A protein surface made of strands and loops poses a mixed chemical problem: a binder must cover nonpolar side chains while offering partners to the charges and backbone groups that it takes away from water. Here the surface belonged to a bacterial cupin type-2 domain-containing protein, and the binder was an antibody Fv. All structures and outcomes were computed predictions, with nothing measured at the bench. Residues were numbered sequentially along each chain, not by an antibody convention.

The target sequence: MDITLAGARPTRRAPKEHFTGTVLQDPINMAPAPARLNVSRVSFEPGARTNWHHHPLGQTLYVISGVGRVQTKGGPVQEIRPGDTVWIPPNEVHWHGASPGNSMCHIAMQEALDGVFSTWLDPVSDADYNAPLG

The starting design: VH: QVQLVQSGAEVKKPGASVKVSCKASGYDFTDYWMHWVRQAPGQGLEWIGYIDPWFNAAYYNQKFKNRVTMTRDTSTSTAYMELSRLRSEDTAVYYCARLQDGFTINPRYRVIWGQGTTLTVSS VL: DIQMTQSPSSLSASVGDRVTITCKASQSLDDLEVKGVNWYQQKPGKAPKLLIYAASKLQSGVPSRFSGSGSGTDFTLTISPVQAEDFATYYCQQSLRFPITFGAGTKLELK

This is the structural model for those sequences.
């Protein structure tokens, strides 16, 4: 059994090629083989968000703080708040991030399929990001 | 300015282990995975695995399962690959490489290869 | 594992020729709009050098006489016109699934 202290996990800035705006990531757990679980904590500044992307085995988000947004491609932008759980099914193209006026922090959990966690697409345009809430 | 500098050539006997180092400079070491690829004399390229230096987690080609260990030291920006129970067929040039992390429609990070480390395994 | 079958294994050409190297993957390398194929050049004693990524995109600093095309399982590297410095070995690489796999290589030799 391993306990990782809160101050011991290195924060990194999320890659610009997969995110818009300032996003910070903290490693929570990447389970060793044969497990496939990957868990991170993701903190978004107001207006920051992921690119469009999908996961081969889906993704679970658990909102810790702030006010967030999610959207499945072709669907409405939806607001998410602390305590909300978001399930994104396998291969569903989507994005998530903070609202325009508030930061947001969530836990992200996904499983690898043959070592693949995510497939990243184009940035989310300002038009899509600012679409009316559904 | 971005470069990967590997440790020098190694000569080993069958059954021994080798540990190759790869020092990164010119970029934030934990922002990118580090891959290891080998090339036997006169042969093509073979992927061994990667380490995510941020998670400190590795994923290995099943061919090398139980013989390879990848580690890193973030304070020196150095990745390591250790291969155990060496056989003559492990004779190769071993490269570290910064390749594309996962899959993306528009990759923009620069692909960088180390200079290679020659390993000779002979009786 | 995804197998990459590269052809031909060797090719003789003169400076000024147009050459074509092909790779066939054992399964589709398209995932939505992502095309997980790279092409490398390698000279003796040197590390591989990236030429083409995402099947058709030219790496910075690579001459425009190199081009890539293809989709699904069939991918092509074209060199036109061949220059003296292009005599080397070329590898295709898929990066859509782990383990990452390479073609066996095509040696381009002066005729």
């Amino acid at each position: 059994m391993d306990i990782t202290l809160a101050g011991a996990r290195p924060t990194r800035r999320a890659p610009k090629e997969h995110f818009t705006g300032t996003v910070l990531q903290d490693p929570i757990n990447m389970a060793p083989a044969p497990a496939r679980l990957n868990v991170s904590r993701v903190s978004f500044e107001p207006g920051a968000r992921t690119n469009w992307h999908h996961h081969p085995l889906g993704q679970t988000l658990y909102v810790i703080s702030g006010v967030g947004r999610v959207q499945t491609k072709g669907g409405p932008v939806q607001e998410i708040r602390p305590g909300d759980t978001v399930w994104i099914p396998p291969n569903e193209v989507h994005w998530h991030g903070a609202s325009p006026g508030n930061s947001m922090c969530h836990i992200a959990m996904q499983e690898a399929l043959d070592g693949v966690f995510s497939t990243w697409l184009d940035p989310v345009s300002d038009a899509d990001y600012n679409a009316p809430l559904g | 300015q971005v470069q990967l500098v590997q440790s020098g050539a190694e000569v080993k006997k069958p059954g021994a282990s080798v540990k190759v180092s790869c020092k990164a400079s010119g970029y934030d070491f934990t922002d990118y995975w580090m891959h290891w690829v080998r090339q036997a004399p006169g042969q093509g390229l073979e992927w061994i695995g990667y380490i995510d230096p941020w998670f400190n987690a590795a994923y290995y080609n099943q061919k090398f399962k139980n013989r390879v260990t990848m580690t890193r030291d973030t304070s020196t920006s150095t990745a390591y690959m250790e291969l155990s129970r060496l056989r003559s067929e492990d004779t190769a040039v071993y490269y570290c490489a910064r390749l594309q992390d996962g899959f993306t429609i528009n990759p923009r990070y620069r692909v960088i290869w180390g200079q290679g480390t020659t390993l000779t395994v002979s009786s | 594992d995804i197998q990459m079958t590269q052809s031909p294994s060797s090719l003789s050409a003169s400076v000024g020729d147009r050459v074509t190297i092909t790779c066939k993957a054992s399964q589709s390398l398209d995932d939505l709009e992502v095309k997980g194929v790279n092409w490398y050049q390698q000279k003796p004693g040197k590390a591989p050098k990236l030429l083409i990524y995402a099947a058709s995109k030219l790496q910075s600093g690579v001459p425009s006489r190199f081009s890539g095309s293809g989709s699904g399982t069939d991918f092509t590297l074209t060199i036109s016109p061949v220059q003296a410095e292009d005599f080397a070995t070329y590898y295709c690489q898929q990066s859509l699934r782990f383990p990452i796999t390479f073609g066996a290589g095509t040696k381009l030799e002066l005729k």

Each mutant was compared with its parent, the best design up to that point. The first combined heavy-chain W to Q at position 54, heavy-chain F to V at position 55 and light-chain F to Y at position 98. W54 had lain against target R12, Q25, D26 and P27 and hydrogen-bonded to the P10 backbone. F55 had covered target P27, N29, M30 and N38, and F98 target G115 and V116. Placed in the parent, the swaps shifted predicted binding very unfavorably. No reliable binding geometry emerged. The loss of two aromatic rings was a plausible cause, but the effects could not be separated.

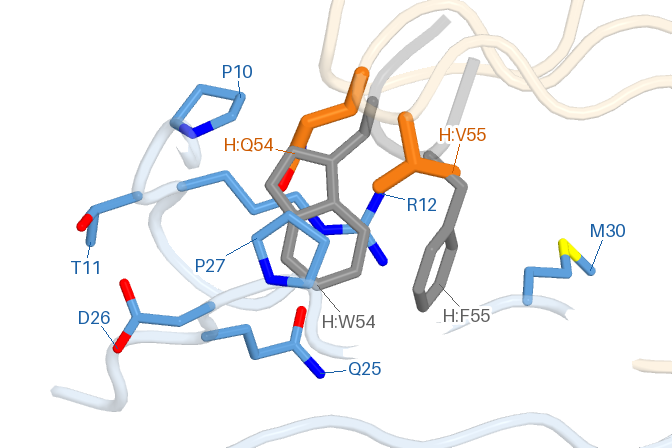
Heavy-chain W to Q at position 54 and F to V at position 55, laid onto the parent's pose, with old side chains gray, new ones orange and target residues, including R12, P27 and M30, blue. Here and below, any dashes link polar atoms that lie close in one sampled model; the text counts only contacts that most of the models share.

The next mutant carried only heavy-chain W to Q at position 54, replacing the ring beside target R12 and P27. This appeared to hurt modelled binding severely, and the antibody's placement was uncertain. Glutamine can donate a hydrogen bond, but it probably could not replace the broad, flat face of tryptophan.

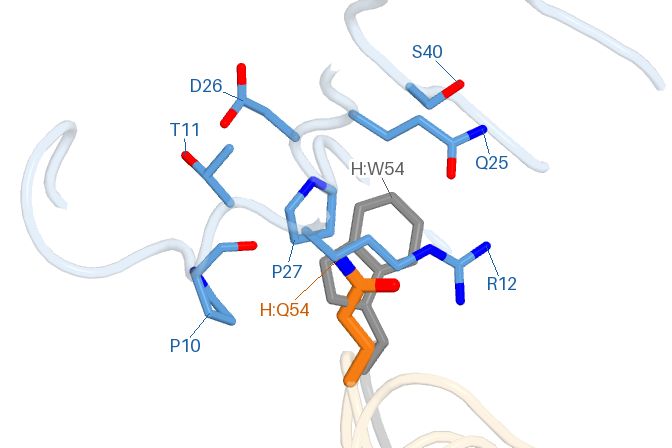
Heavy-chain W to Q at position 54, laid onto the parent's pose near target P10, R12, Q25 and P27.

Heavy-chain P to K at position 107 changed a residue in the CDR-H3 loop that had no persistent target contact. Affinity was estimated to be lower than the parent's. With no dependable pose, contacts offered no explanation, although proline's restricted backbone may have helped shape the loop.

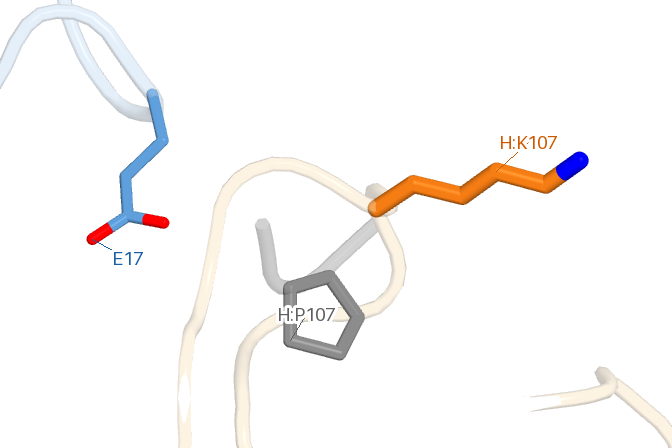
Heavy-chain P to K at position 107, laid onto the parent's pose near target E17.

Heavy-chain W to Y at position 54 was then combined with heavy-chain R to Y at position 108 and light-chain V to L at position 34. W54 had occupied the patch around target P27, R108 had touched target E17 and hydrogen-bonded to the K16 backbone, and V34 had grazed target T119 and L121. The prediction flagged this mutant as probably looser than the parent. Its contacts could not be assigned with confidence. A smaller ring at 54 or the missing arginine might have mattered, but no swap was isolated.

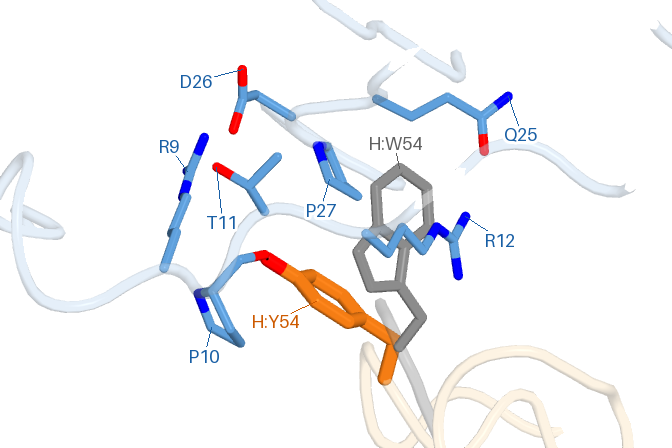
Heavy-chain W to Y at position 54, with target P10, R12, Q25 and P27.

Heavy-chain F to I at position 103 altered a residue that rested on target V116 and shared a backbone hydrogen bond with W120. In the parent, this swap shifted computed binding very favorably, and it was carried forward. I103 kept both contacts, added packing against target T119 and formed a backbone hydrogen bond with S118. Isoleucine branches close to the main chain and favors extended conformations, so it probably helped the loop pair with the target like a neighboring strand.

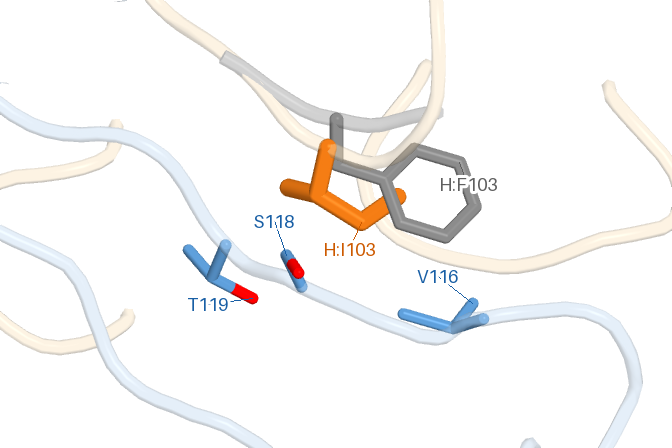
Heavy-chain F to I at position 103, with target V116, S118 and T119.

On this new parent, heavy-chain F to W at position 55 enlarged the ring covering target P27, N29, M30 and N38. The swap seemed neutral for predicted binding and was not kept. Tryptophan still met target P27, N29 and M30, though not N38, suggesting that either ring could cover the nonpolar proline and methionine.

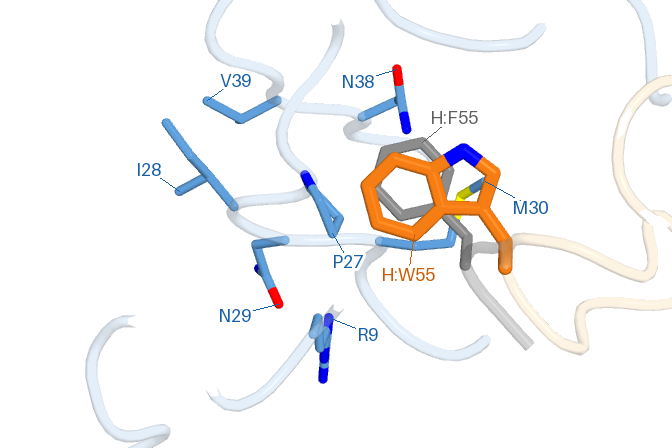
Heavy-chain F to W at position 55, with target P27, N29, M30 and N38.

Heavy-chain D to Q at position 101 removed a charge from a residue that only brushed target H18 and W120. Estimated affinity fell below the parent's. Glutamine made just a glancing contact with target R12, while heavy-chain I103 lost its hydrogen bond to target S118 and heavy-chain N106 lost its hold on target E17. In this parent, the swap apparently disturbed the rest of the loop.

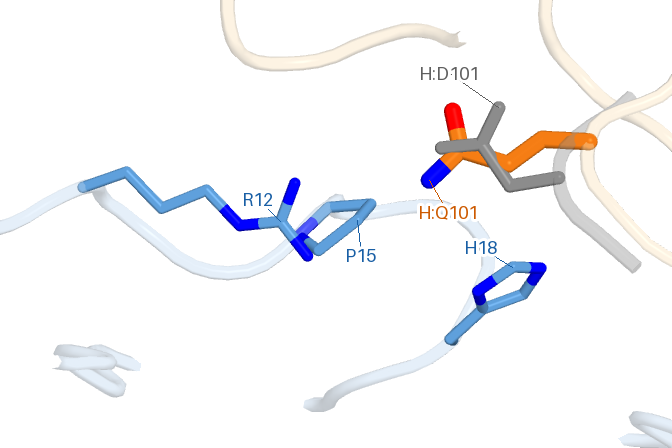
Heavy-chain D to Q at position 101, with target R12, P15 and H18.

Light-chain L to D at position 32 put a carboxylate where leucine had leaned on target H54. Predicted binding was probably indistinguishable from that of the parent, which was retained. Aspartate hydrogen-bonded to target H54, but heavy-chain N106 lost its contacts with target E17, so gain and loss may have cancelled.

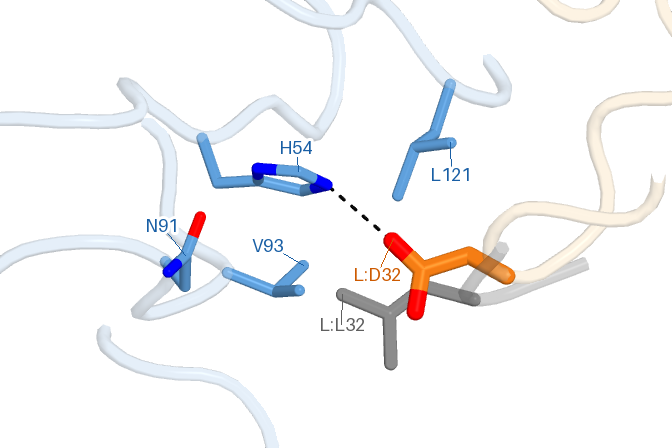
Light-chain L to D at position 32, with target H54, V93 and L121.

Three heavy-chain swaps came together next: F to W at position 55, Q to P at position 100 and D to Q at position 101. F55 had covered the patch around target M30, Q100 had lacked a stable partner, and D101 had skimmed target H18 and W120. Together they shifted modelled binding favorably, and all three entered the parent.

W55 added target I28 to the patch, P100 rested against target E17, and Q101 hydrogen-bonded to target R12 while touching H18. Heavy-chain D31 also reached target P15, although heavy-chain N106 let go of target E17. Singly, the swap at 55 had been neutral and that at 101 harmful, so proline may have reshaped the loop to suit glutamine. It was never tested alone, however, and the credit belonged to the combination.

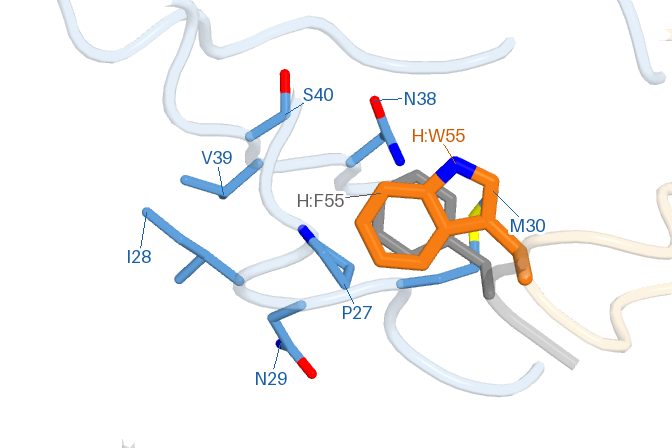
Heavy-chain F to W at position 55, with target P27, I28, N29, M30 and N38.

Heavy-chain L to T at position 99 changed a residue with no lasting target contact. Affinity was estimated to be higher than the parent's, and the swap was kept. Threonine had no steady partner on the target either. Elsewhere, heavy-chain D52 gained a salt bridge to target R12, and heavy-chain W54 and N106 regained hydrogen bonds to the backbones of target P10 and E17, respectively. Heavy-chain D31 left target P15. The benefit was presumably indirect, with a smaller residue at the base of CDR-H3 letting the loops settle differently.

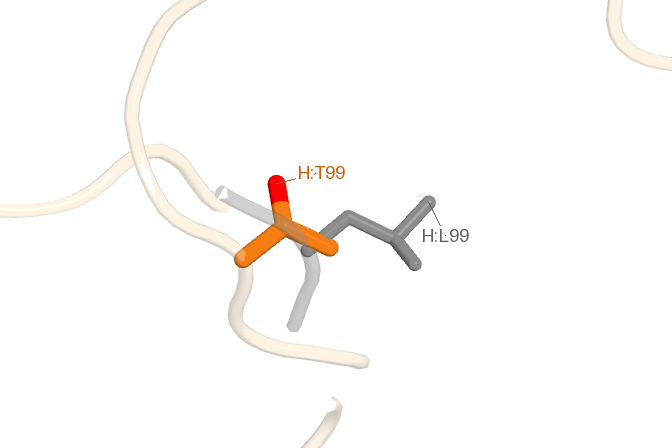
Heavy-chain L to T at position 99, with no target residue close enough to be drawn.

Light-chain L to Y at position 32 replaced a leucine that by now lay against target V93. The calculation marked binding as probably no different, and leucine stayed. Tyrosine touched the same valine, its ring and hydroxyl apparently adding little.

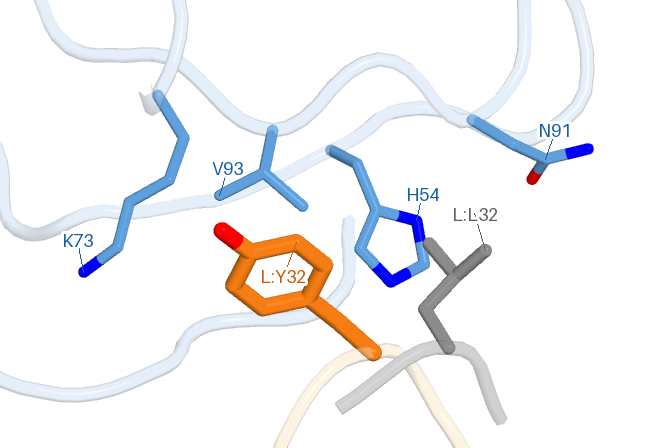
Light-chain L to Y at position 32, with target H54, K73 and V93.

Heavy-chain W to F at position 55 restored the original ring where tryptophan had spanned target P27 through M30 and N38. This left predicted binding about where it was, so the parent kept tryptophan. Phenylalanine gave up only target I28, a contact that therefore seemed dispensable.

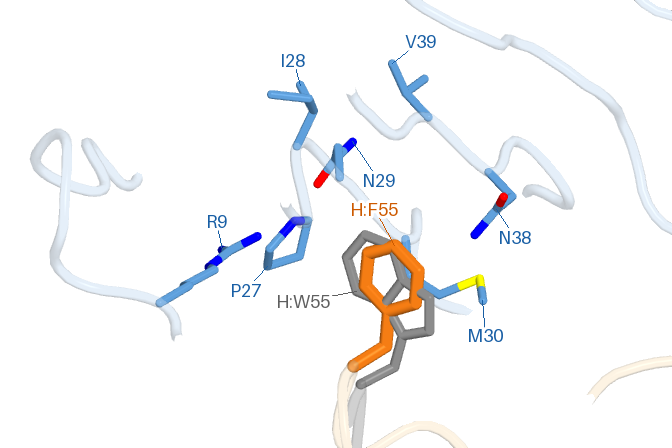
Heavy-chain W to F at position 55, with target P27, I28, M30 and N38.

Heavy-chain Q to T at position 101 shortened a side chain that had hydrogen-bonded to target R12. Modelled binding seemed unaffected, and glutamine remained. Threonine bonded to target H18 instead, through both side chain and backbone, probably trading one polar partner for another of similar worth.

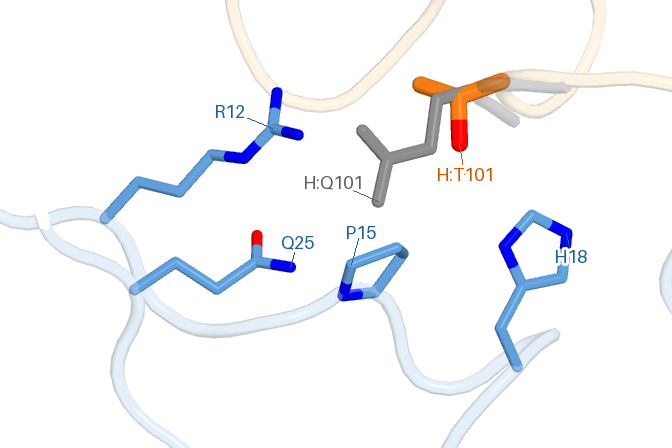
Heavy-chain Q to T at position 101, with target R12, P15 and H18.

Heavy-chain Y to L at position 50 removed a tyrosine that had hydrogen-bonded to the backbone of target G115. Affinity was estimated to be far lower than the parent's. Leucine made no consistent target contact. Heavy-chain W55 and Y59 lost target I28 and D114, respectively, although heavy-chain R108 gained packing against target K16. Tyrosine likely both anchored the target loop with its hydroxyl and supported neighboring antibody residues with its ring.

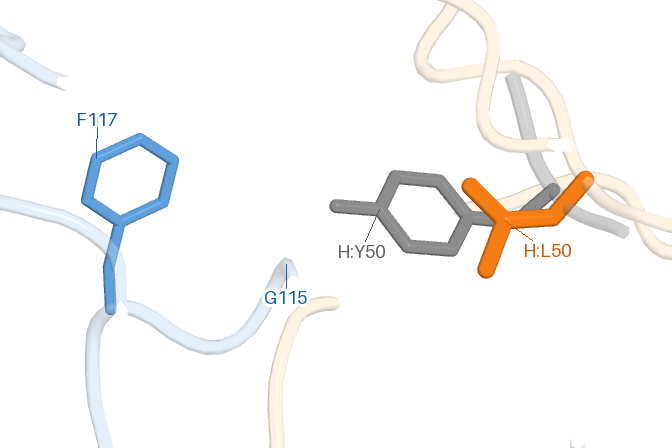
Heavy-chain Y to L at position 50, with target G115 and F117.

The best design overall carried five heavy-chain swaps: F to W at position 55, L to T at position 99, Q to P at position 100, D to Q at position 101 and F to I at position 103. Its predicted binding was far better than that of the starting design, and its interface was modelled with confidence.

Its sequence: VH: QVQLVQSGAEVKKPGASVKVSCKASGYDFTDYWMHWVRQAPGQGLEWIGYIDPWWNAAYYNQKFKNRVTMTRDTSTSTAYMELSRLRSEDTAVYYCARTPQGITINPRYRVIWGQGTTLTVSS VL: DIQMTQSPSSLSASVGDRVTITCKASQSLDDLEVKGVNWYQQKPGKAPKLLIYAASKLQSGVPSRFSGSGSGTDFTLTISPVQAEDFATYYCQQSLRFPITFGAGTKLELK

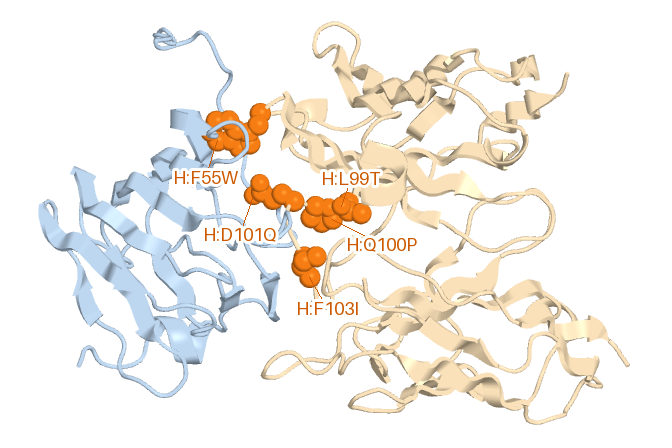
The whole final complex, with the target pale blue, the binder pale orange and the side chains that differ from the start as orange spheres.

The predictions favored a binder that joined aromatic packing to backbone pairing. On the heavy chain, that meant tryptophan at 54 against target R12 and Q25 through P27, phenylalanine or tryptophan at 55 over target P27 and M30, and tyrosine at 50 reaching target G115. Isoleucine was preferred at 103, where it and heavy-chain I105 paired with the target backbone at S118 and W120. The same loop did better with threonine at 99, and with proline at 100 beside a neutral polar residue at 101, while heavy-chain D52 supplied a countercharge for target R12. Light-chain position 32 tolerated aliphatic, acidic and aromatic side chains. The predictions disfavored giving up the rings at heavy-chain 50 or 54, putting lysine in place of heavy-chain P107, and introducing glutamine at 101 without its accompanying swaps.